Editing a minibinder against a calcium-binding protein from Chloroflexota

Target sequence: MKPIPEDKAREERIGEITADANDIEEIMMGWFAYLDDSIVFPFEAECIEQEQISPLRKGEKVTALELLSEEDSRNDFFVLIEWSGRKMGVPLAQLKPLKVSKETKQAIEDWQYWKARGYEF

Starting binder, 63 residues: MSLDLSPEELIRLGEAVMRALDGVPDPRARRRGYYALYRIFKARGMADEAWAVLKAYARERRR

In silico complex, binder last:
Amino acid sequence: MKPIPEDKAREERIGEITADANDIEEIMMGWFAYLDDSIVFPFEAECIEQEQISPLRKGEKVTALELLSEEDSRNDFFVLIEWSGRKMGVPLAQLKPLKVSKETKQAIEDWQYWKARGYEF
Amino acid sequence: MSLDLSPEELIRLGEAVMRALDGVPDPRARRRGYYALYRIFKARGMADEAWAVLKAYARERRR
Repeated sequence: MKPIPEDKAREERIGEITADANDIEEIMMGWFAYLDDSIVFPFEAECIEQEQISPLRKGEKVTALELLSEEDSRNDFFVLIEWSGRKMGVPLAQLKPLKVSKETKQAIEDWQYWKARGYEF
Repeated sequence: MSLDLSPEELIRLGEAVMRALDGVPDPRARRRGYYALYRIFKARGMADEAWAVLKAYARERRR
């Protein structure tokens, strides 16, 4: 399956995100720093993609509470959500943010782009 | 015979390195310093300390 088309602006930000990284952990640290700095929690979100590791279905509304530090997710970032009064971790990439700042939206979309391009740590 | 630093010695070293990195003007050098600290703490299974380095790095990127 072909990756999505290259986005020049997102590739430029990704270059800064991964600058001087020599291995997968250093790439992960760059991404964590960018996401942690750019995403303002909490935010309302809607699930846009089903994932086997997540119970969310498309269209479900959740509140994203914080970025998780689960490194064992390998090439993925999880967020803690509140959903129907329960808390759980879900992939950040399956969430479309609602009513957020441009900076928060850009960061989440850049991460979704990374995943959609098939890039790996 | 090789000598390993104790967890306490590593924590003190990491604190000193992060203080020194605050004064390093070159952003590439600062970035490389944080990368090295994170990897050291992760390799030693010191998850809380690795997390603290990661958070410090995230704040440093605002410069």

The site on the calcium-binding protein was a hydrophobic patch (Met28, Met29, Phe32, Ala33) bordered by acidic residues, including Asp20, Asp23, Glu26, Asp36 and Asp37. The starting binder covered it with helices 2 and 3, setting aromatic and aliphatic side chains against the patch and basic ones against the acids. All structures and binding effects here were computed from modelled interfaces, not measured. Each round edited the parent sequence, the best binder up to that point.

1. R32I+A58Q. Binder Arg32, on helix 2, had hydrogen-bonded to the backbone of target Asp20 and formed a salt bridge with Glu26. Binder Ala58, on helix 3, had rested against target Ala33 and Asp36. The substitutions were predicted to reduce affinity and were dropped. The variant could not be placed reliably, perhaps because it lost a polar anchor or because glutamine crowded a tight spot.

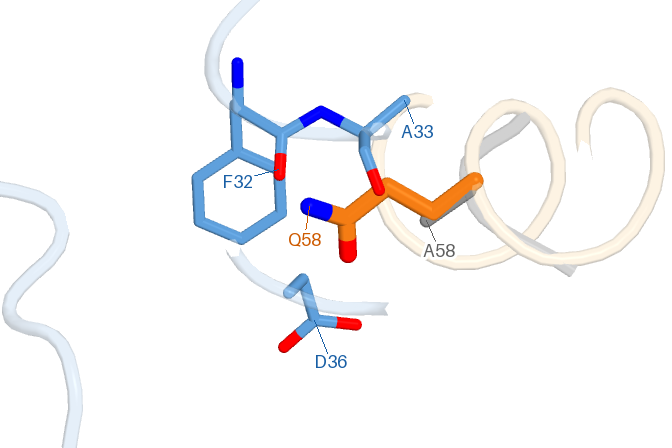
A58Q overlaid on the parent's pose, with the old side chain gray, the new one orange, and target Phe32, Ala33 and Asp36 blue. These views use one predicted model apiece and draw its polar contacts as dashes; some don't hold up in repeat predictions, and the text doesn't count them.

2. K42R+R62K. Binder Lys42, on helix 2, had grazed target Glu25 and Glu71, while binder Arg62, on helix 3, had paired with target Asp37. After these edits, predicted affinity was about level with the parent sequence, which was retained. Binder Arg42 bridged to target Glu71 and binder Lys62 kept the Asp37 pairing. Both swaps conserved charge, which may explain the small effect.

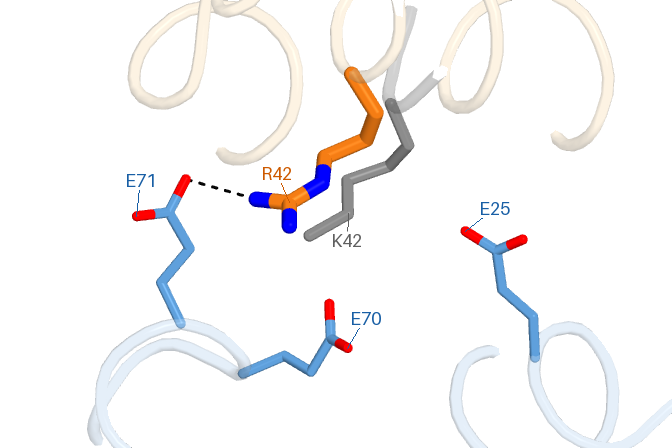
K42R with target Glu25, Glu70 and Glu71.

3. R39K+K42L+L54S. On helix 2, Arg39 had bridged to target Asp23 and Glu26, and Lys42 had made only glancing contacts. On helix 3, Leu54 had lain against target Met29 and Phe32. Flag on this set: a predicted affinity gain, so all three edits were carried forward. Binder Lys39 kept both bridges and fitted closely against target Asp23, Glu25 and Glu26. Binder Leu42 met target Glu25, and binder Ser54 touched only Phe32. Lysine's closer fit may have helped, though its share was not isolated.

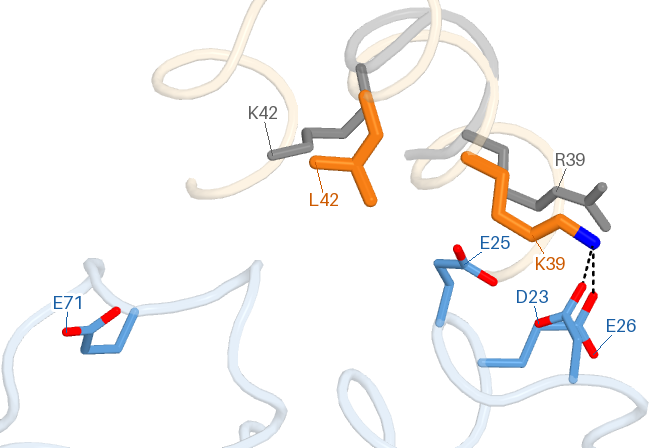
R39K+K42L with target Asp23, Glu25, Glu26 and Glu71.

4. K39I+K55D+R62P. The three old residues had formed salt bridges, position 39 with target Asp23 and Glu26, 55 with Asp36, and 62 with Asp37. Predicted binding went down sharply, and the edits were discarded. No dependable bound arrangement emerged. Likely causes were the lost positive charges, an aspartate facing an acid, and a proline disturbing the end of helix 3.

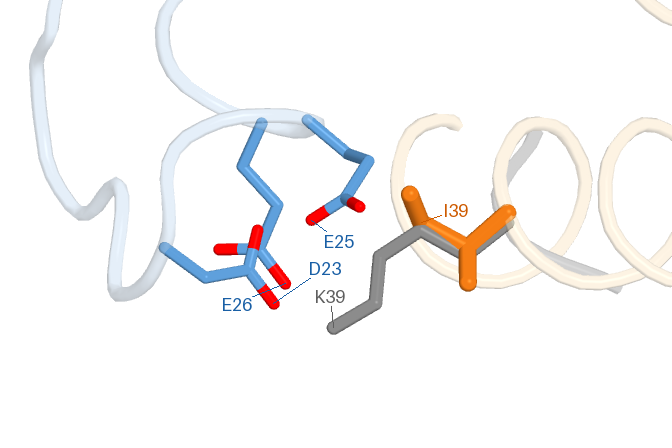
K39I overlaid on the parent's pose, with target Asp23, Glu25 and Glu26.

5. Y38F+L42K. Binder Tyr38, on helix 2, had contacted target Glu25 and Met29, and binder Leu42 had also touched Glu25. The computed verdict was a gain, and the variant became the parent sequence. Binder Phe38 stayed on target Met29, while the restored Lys42 paired with target Glu70. Either the added charge or a less polar ring beside the methionine could have been responsible.

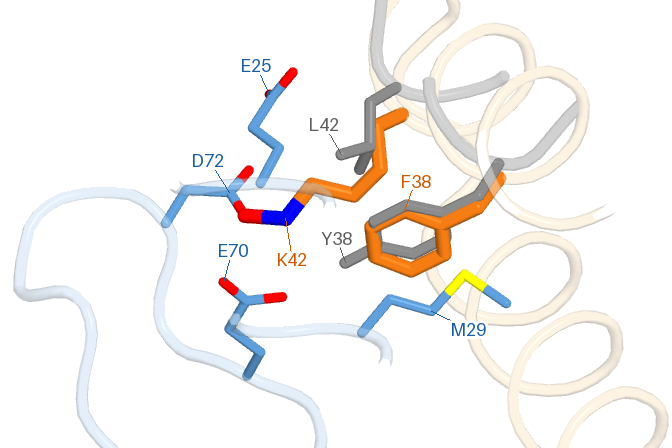
Y38F+L42K with target Glu25, Met29, Glu70 and Asp72.

6. P25D+R32S+F38Y. Binder Pro25, in a loop, had made no lasting contact. Binder Arg32 had held target Asp20 and Glu26, and Phe38 had covered target Met29. In this variant the modelled interaction was weakened, and the parent sequence stood. Neither Asp25 nor Ser32 engaged the target steadily, while Tyr38 kept the methionine contact. New hydrogen bonds from binder Tyr35 apparently did not make up for the missing arginine.

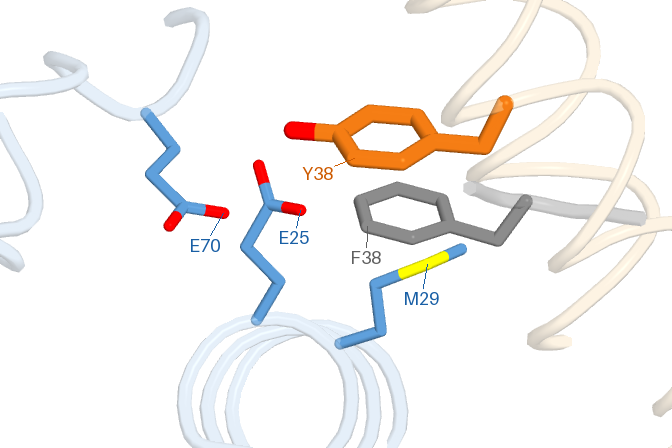
F38Y with target Glu25, Met29 and Glu70.

7. R28E+R32L+F38Y. Binder Arg28 had formed a salt bridge with target Asp20, Arg32 had held that residue's backbone and target Glu26, and Phe38 had touched target Met29. The substitutions reduced predicted affinity and were not kept. Binder Glu28 put a negative charge beside target Asp20, which Leu32 only brushed. Repulsion and lost bridges probably outweighed a new hydrogen bond from binder Tyr38 to target Glu70.

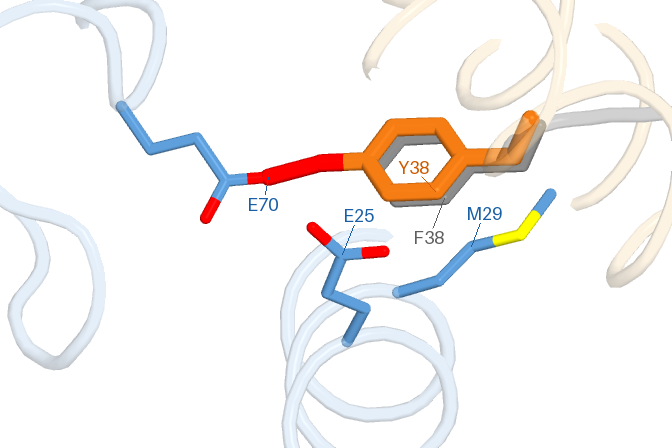
F38Y beside target Glu25, Met29 and Glu70.

8. K39N+K55H. Binder Lys39 had paired with target Asp23 and Glu26, and binder Lys55 with target Asp36. After these edits, the binder showed a large loss of predicted affinity against the parent sequence, which was retained. Asn39 offered only a hydrogen bond to target Glu26, and His55 leaned on target Phe32. Giving up charge pairing on both helices was the likely cost.

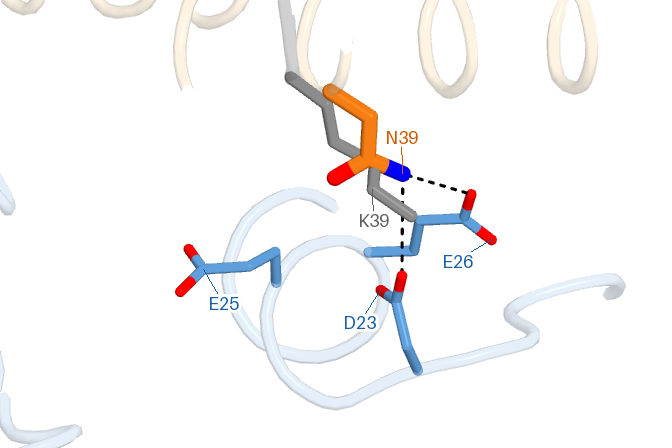
K39N with target Asp23, Glu25 and Glu26.

9. F38K+K39N. Binder Phe38 had sat on target Met29, and Lys39 had bridged target Asp23 and Glu26. Flag on this pair: a predicted affinity loss, so neither was adopted. Binder Lys38 kept the methionine contact and paired with target Glu70, but Asn39 again only hydrogen-bonded to target Glu26, and binder Lys55 lost its bridge to target Asp36. A charge at 38 seemed unable to replace the one at 39.

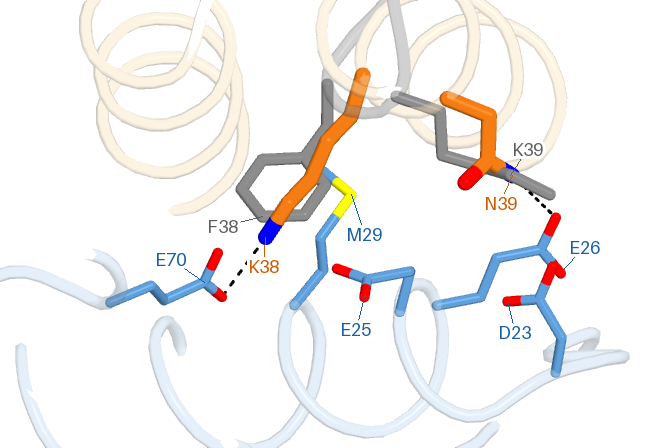
F38K+K39N with target Asp23, Glu25, Glu26, Met29 and Glu70.

10. F38Y+K39R. The binder's ring had again been on target Met29, and its lysine on target Asp23 and Glu26. Computed binding went down, and the edits were dropped. Binder Tyr38 still touched the methionine, and Arg39 bridged to target Asp23, Glu25 and Glu26. These contacts did not explain the loss, although it agreed with rounds 3 and 5, which had included the reverse edits.

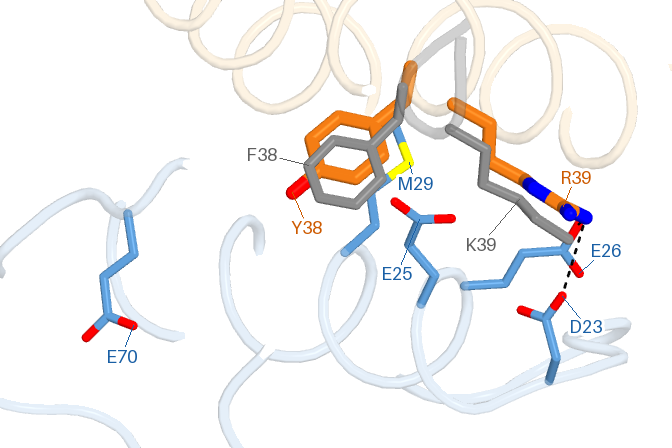
F38Y+K39R with target Asp23, Glu25, Glu26, Met29 and Glu70.

11. R32K+S54T+R61H. Binder Arg32 had held target Asp20 and Glu26, Ser54 had touched target Phe32, and Arg61, on helix 3, had skimmed target Glu16, Ile17, Ala33 and Tyr34. The predicted verdict was a loss, leaving the parent sequence unchanged. Binder Lys32 kept arginine's partners, Thr54 added target Met29, and His61 made no persistent contact. With so little visibly lost, the cause was unclear.

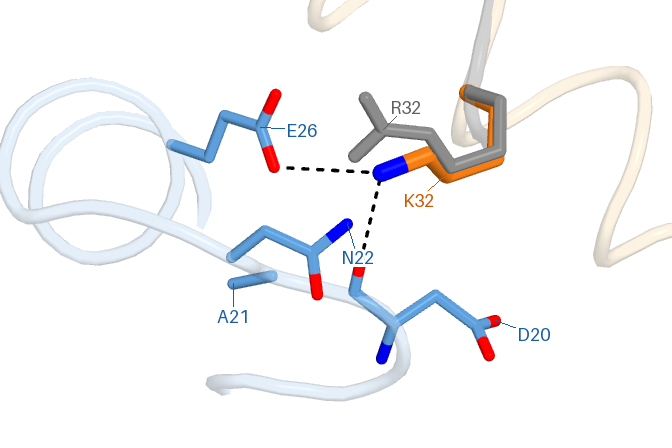
R32K with target Asp20, Ala21, Asn22 and Glu26.

12. R31H+A47Q+S54L. Binder Arg31, on helix 2, had touched target Ala19 and paired with Asp20. On helix 3, Ala47 had lacked a regular partner and Ser54 had reached only target Phe32. In this variant the modelled interaction was strengthened, and all three edits entered the parent sequence. Binder His31 and Tyr35 hydrogen-bonded to target Asp20, while binder Arg28 lost its bridge there. Gln47 met target Glu71, the restored Leu54 spanned target Met29 and Phe32, and binder Phe38 and Trp51 reached target Met28 and Leu68, respectively. Fuller hydrophobic coverage plausibly helped, but leucine's role was uncertain, since round 3 had improved while removing it.

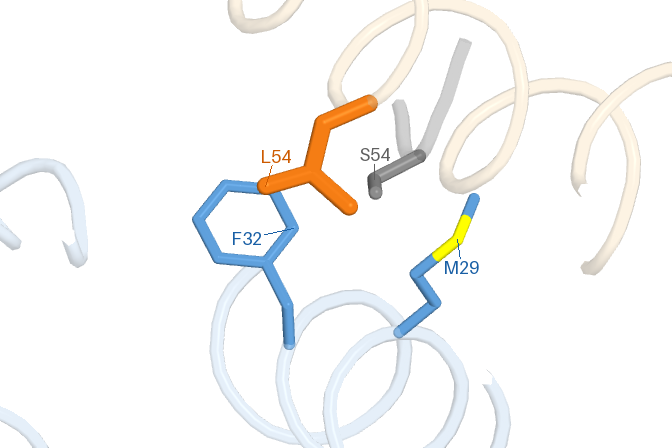
S54L with target Met29 and Phe32.

13. H31N+F38I+K39A. Binder His31 had hydrogen-bonded to target Asp20, Phe38 had covered target Glu25, Met28 and Met29, and Lys39 had bridged target Asp23 and Glu26. The substitutions greatly reduced predicted affinity and were discarded. Binder Asn31 kept the hydrogen bond, but Ile38 reached only target Met29 and Ala39 fell out of steady contact. The lost bridges and reduced coverage probably mattered most.

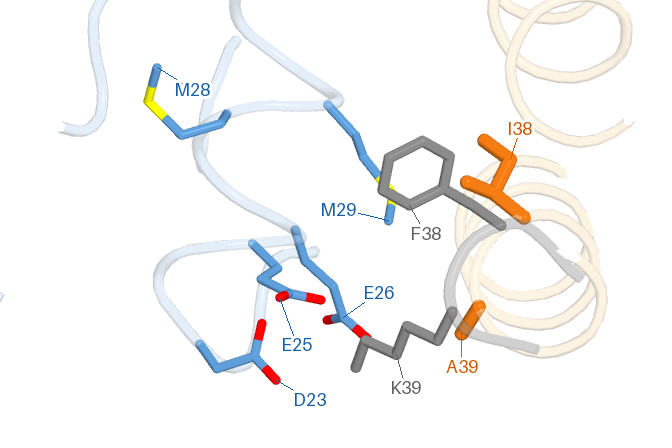
F38I+K39A with target Asp23, Glu25, Glu26, Met28 and Met29.

14. F38Y+L54R. Binder Phe38 had lain across target Glu25, Met28 and Met29, and Leu54 across target Met29 and Phe32. After these edits, predicted affinity fell below that of the parent sequence, which was kept. Tyr38 retained only target Met29, and Arg54 only target Phe32. The more polar side chains may have suited the hydrophobic patch poorly.

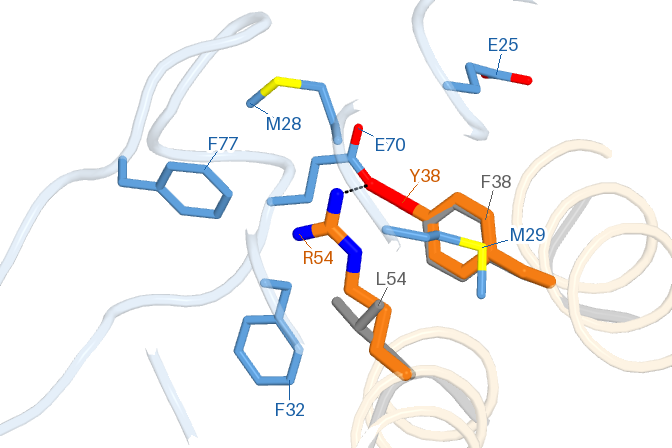
F38Y+L54R with target Glu25, Met28, Met29, Phe32, Glu70 and Phe77.

15. R32T+A58I. Binder Arg32 had linked target Asp20 and Glu26, and Ala58 had nestled against target Phe32, Ala33 and Asp36. Flag on this pair: a large predicted affinity loss, so it was rejected. As in round 1, no trustworthy placement was found. Lost charge at 32 and added bulk at 58 were both plausible causes and could not be separated.

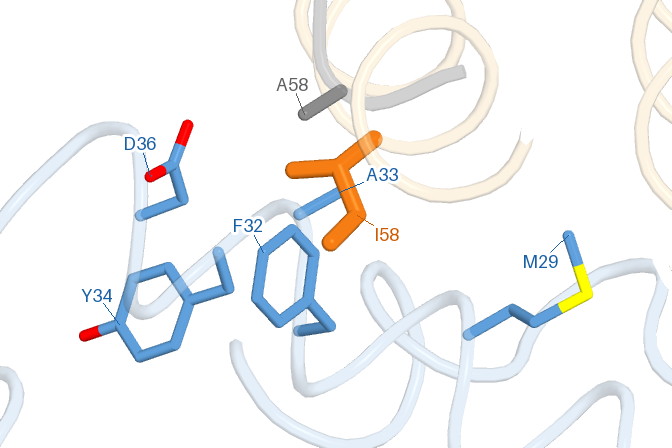
A58I overlaid on the parent's pose, with target Met29, Phe32, Ala33, Tyr34 and Asp36.

16. R28A+K39R. Binder Arg28 had only grazed target Asp20, while Lys39 had bridged target Asp23 and Glu26 and lain along Glu25 and Glu26. Modelled binding went down, and the parent sequence stood. Binder Ala28 had no stable partner. Arg39 added a bridge to target Glu25 but lost lysine's close packing, and binder Lys42 no longer lay against that glutamate. Fit may have counted for more than an extra charge pair.

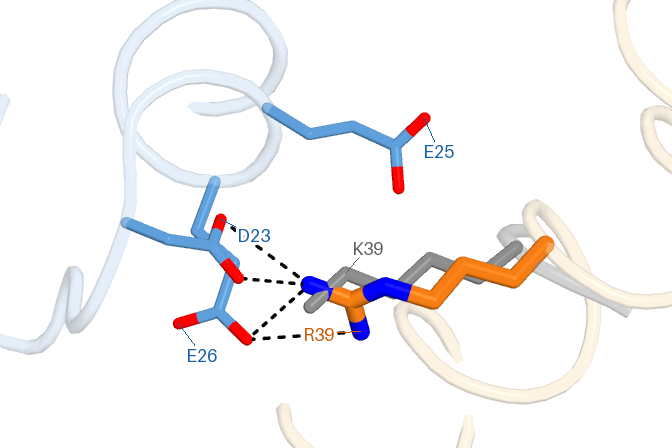
K39R with target Asp23, Glu25 and Glu26.

17. K39R+Y57D. Binder Lys39 had sat among target Asp23, Glu25 and Glu26, and Tyr57, on helix 3, had covered target Met29 and Ala33. The computed verdict was a large loss, and the edits were dropped. The variant's position on the target was too uncertain to assign contacts. Aspartate probably added to any cost of arginine by replacing an aromatic contact with a negative charge near an acidic surface.

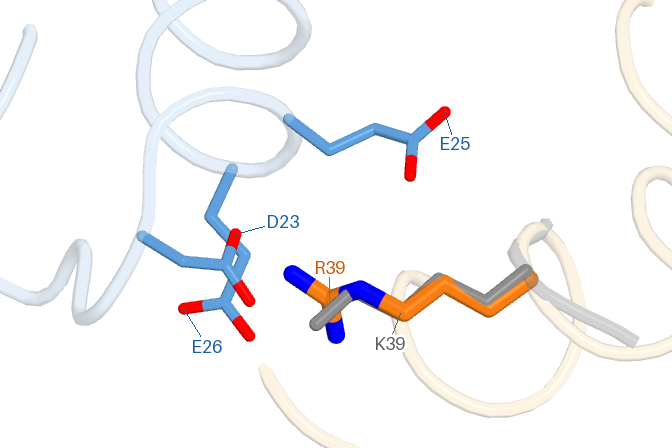
K39R overlaid on the parent's pose, with target Asp23, Glu25 and Glu26.

The best design overall came from round 12 and differed from the start by R31H+Y38F+R39K+A47Q. It was predicted to bind far better than the starting binder, and its interface was modelled with confidence.

Final binder: MSLDLSPEELIRLGEAVMRALDGVPDPRARHRGYYALFKIFKARGMQDEAWAVLKAYARERRR

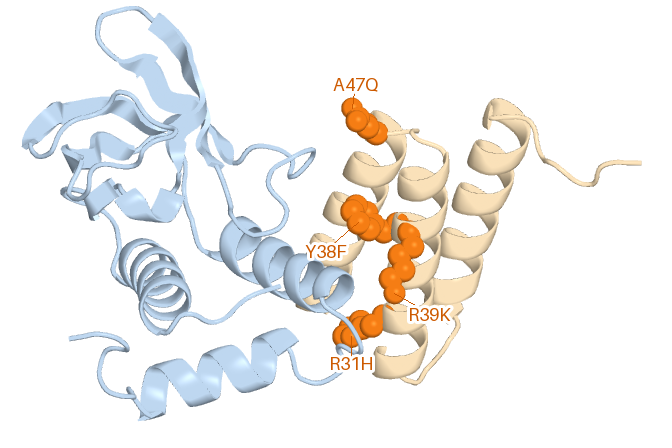
The final complex, with the target pale blue, the binder pale orange, and side chains that differ from the start as orange spheres.

For this target, the predictions favored a hydrophobic center flanked by positive charges. Binder Tyr35, Phe38, Trp51, Leu54 and Tyr57 covered the patch around target Met29 and Phe32, with a small alanine at 58. Around them, binder Arg32 held the target's Asp20 backbone and Glu26, Lys39 paired with target Asp23 and Glu26, Lys55 with target Asp36, and arginine or lysine at 62 with target Asp37. Binder His31 hydrogen-bonded to target Asp20, and Gln47 reached target Glu71. Positions 42 and 54 had some latitude, as improved designs carried lysine or leucine at the first and leucine or serine at the second.

Because every round combined edits, preferences at single positions remained inferences. The predictions disfavored variants that replaced binder Arg32, Phe38 or Lys39, even with close relatives, as well as those that enlarged Ala58, put arginine at 54, removed the positive charge at 55, or placed acids at 28, 55 or 57, facing an already acidic target.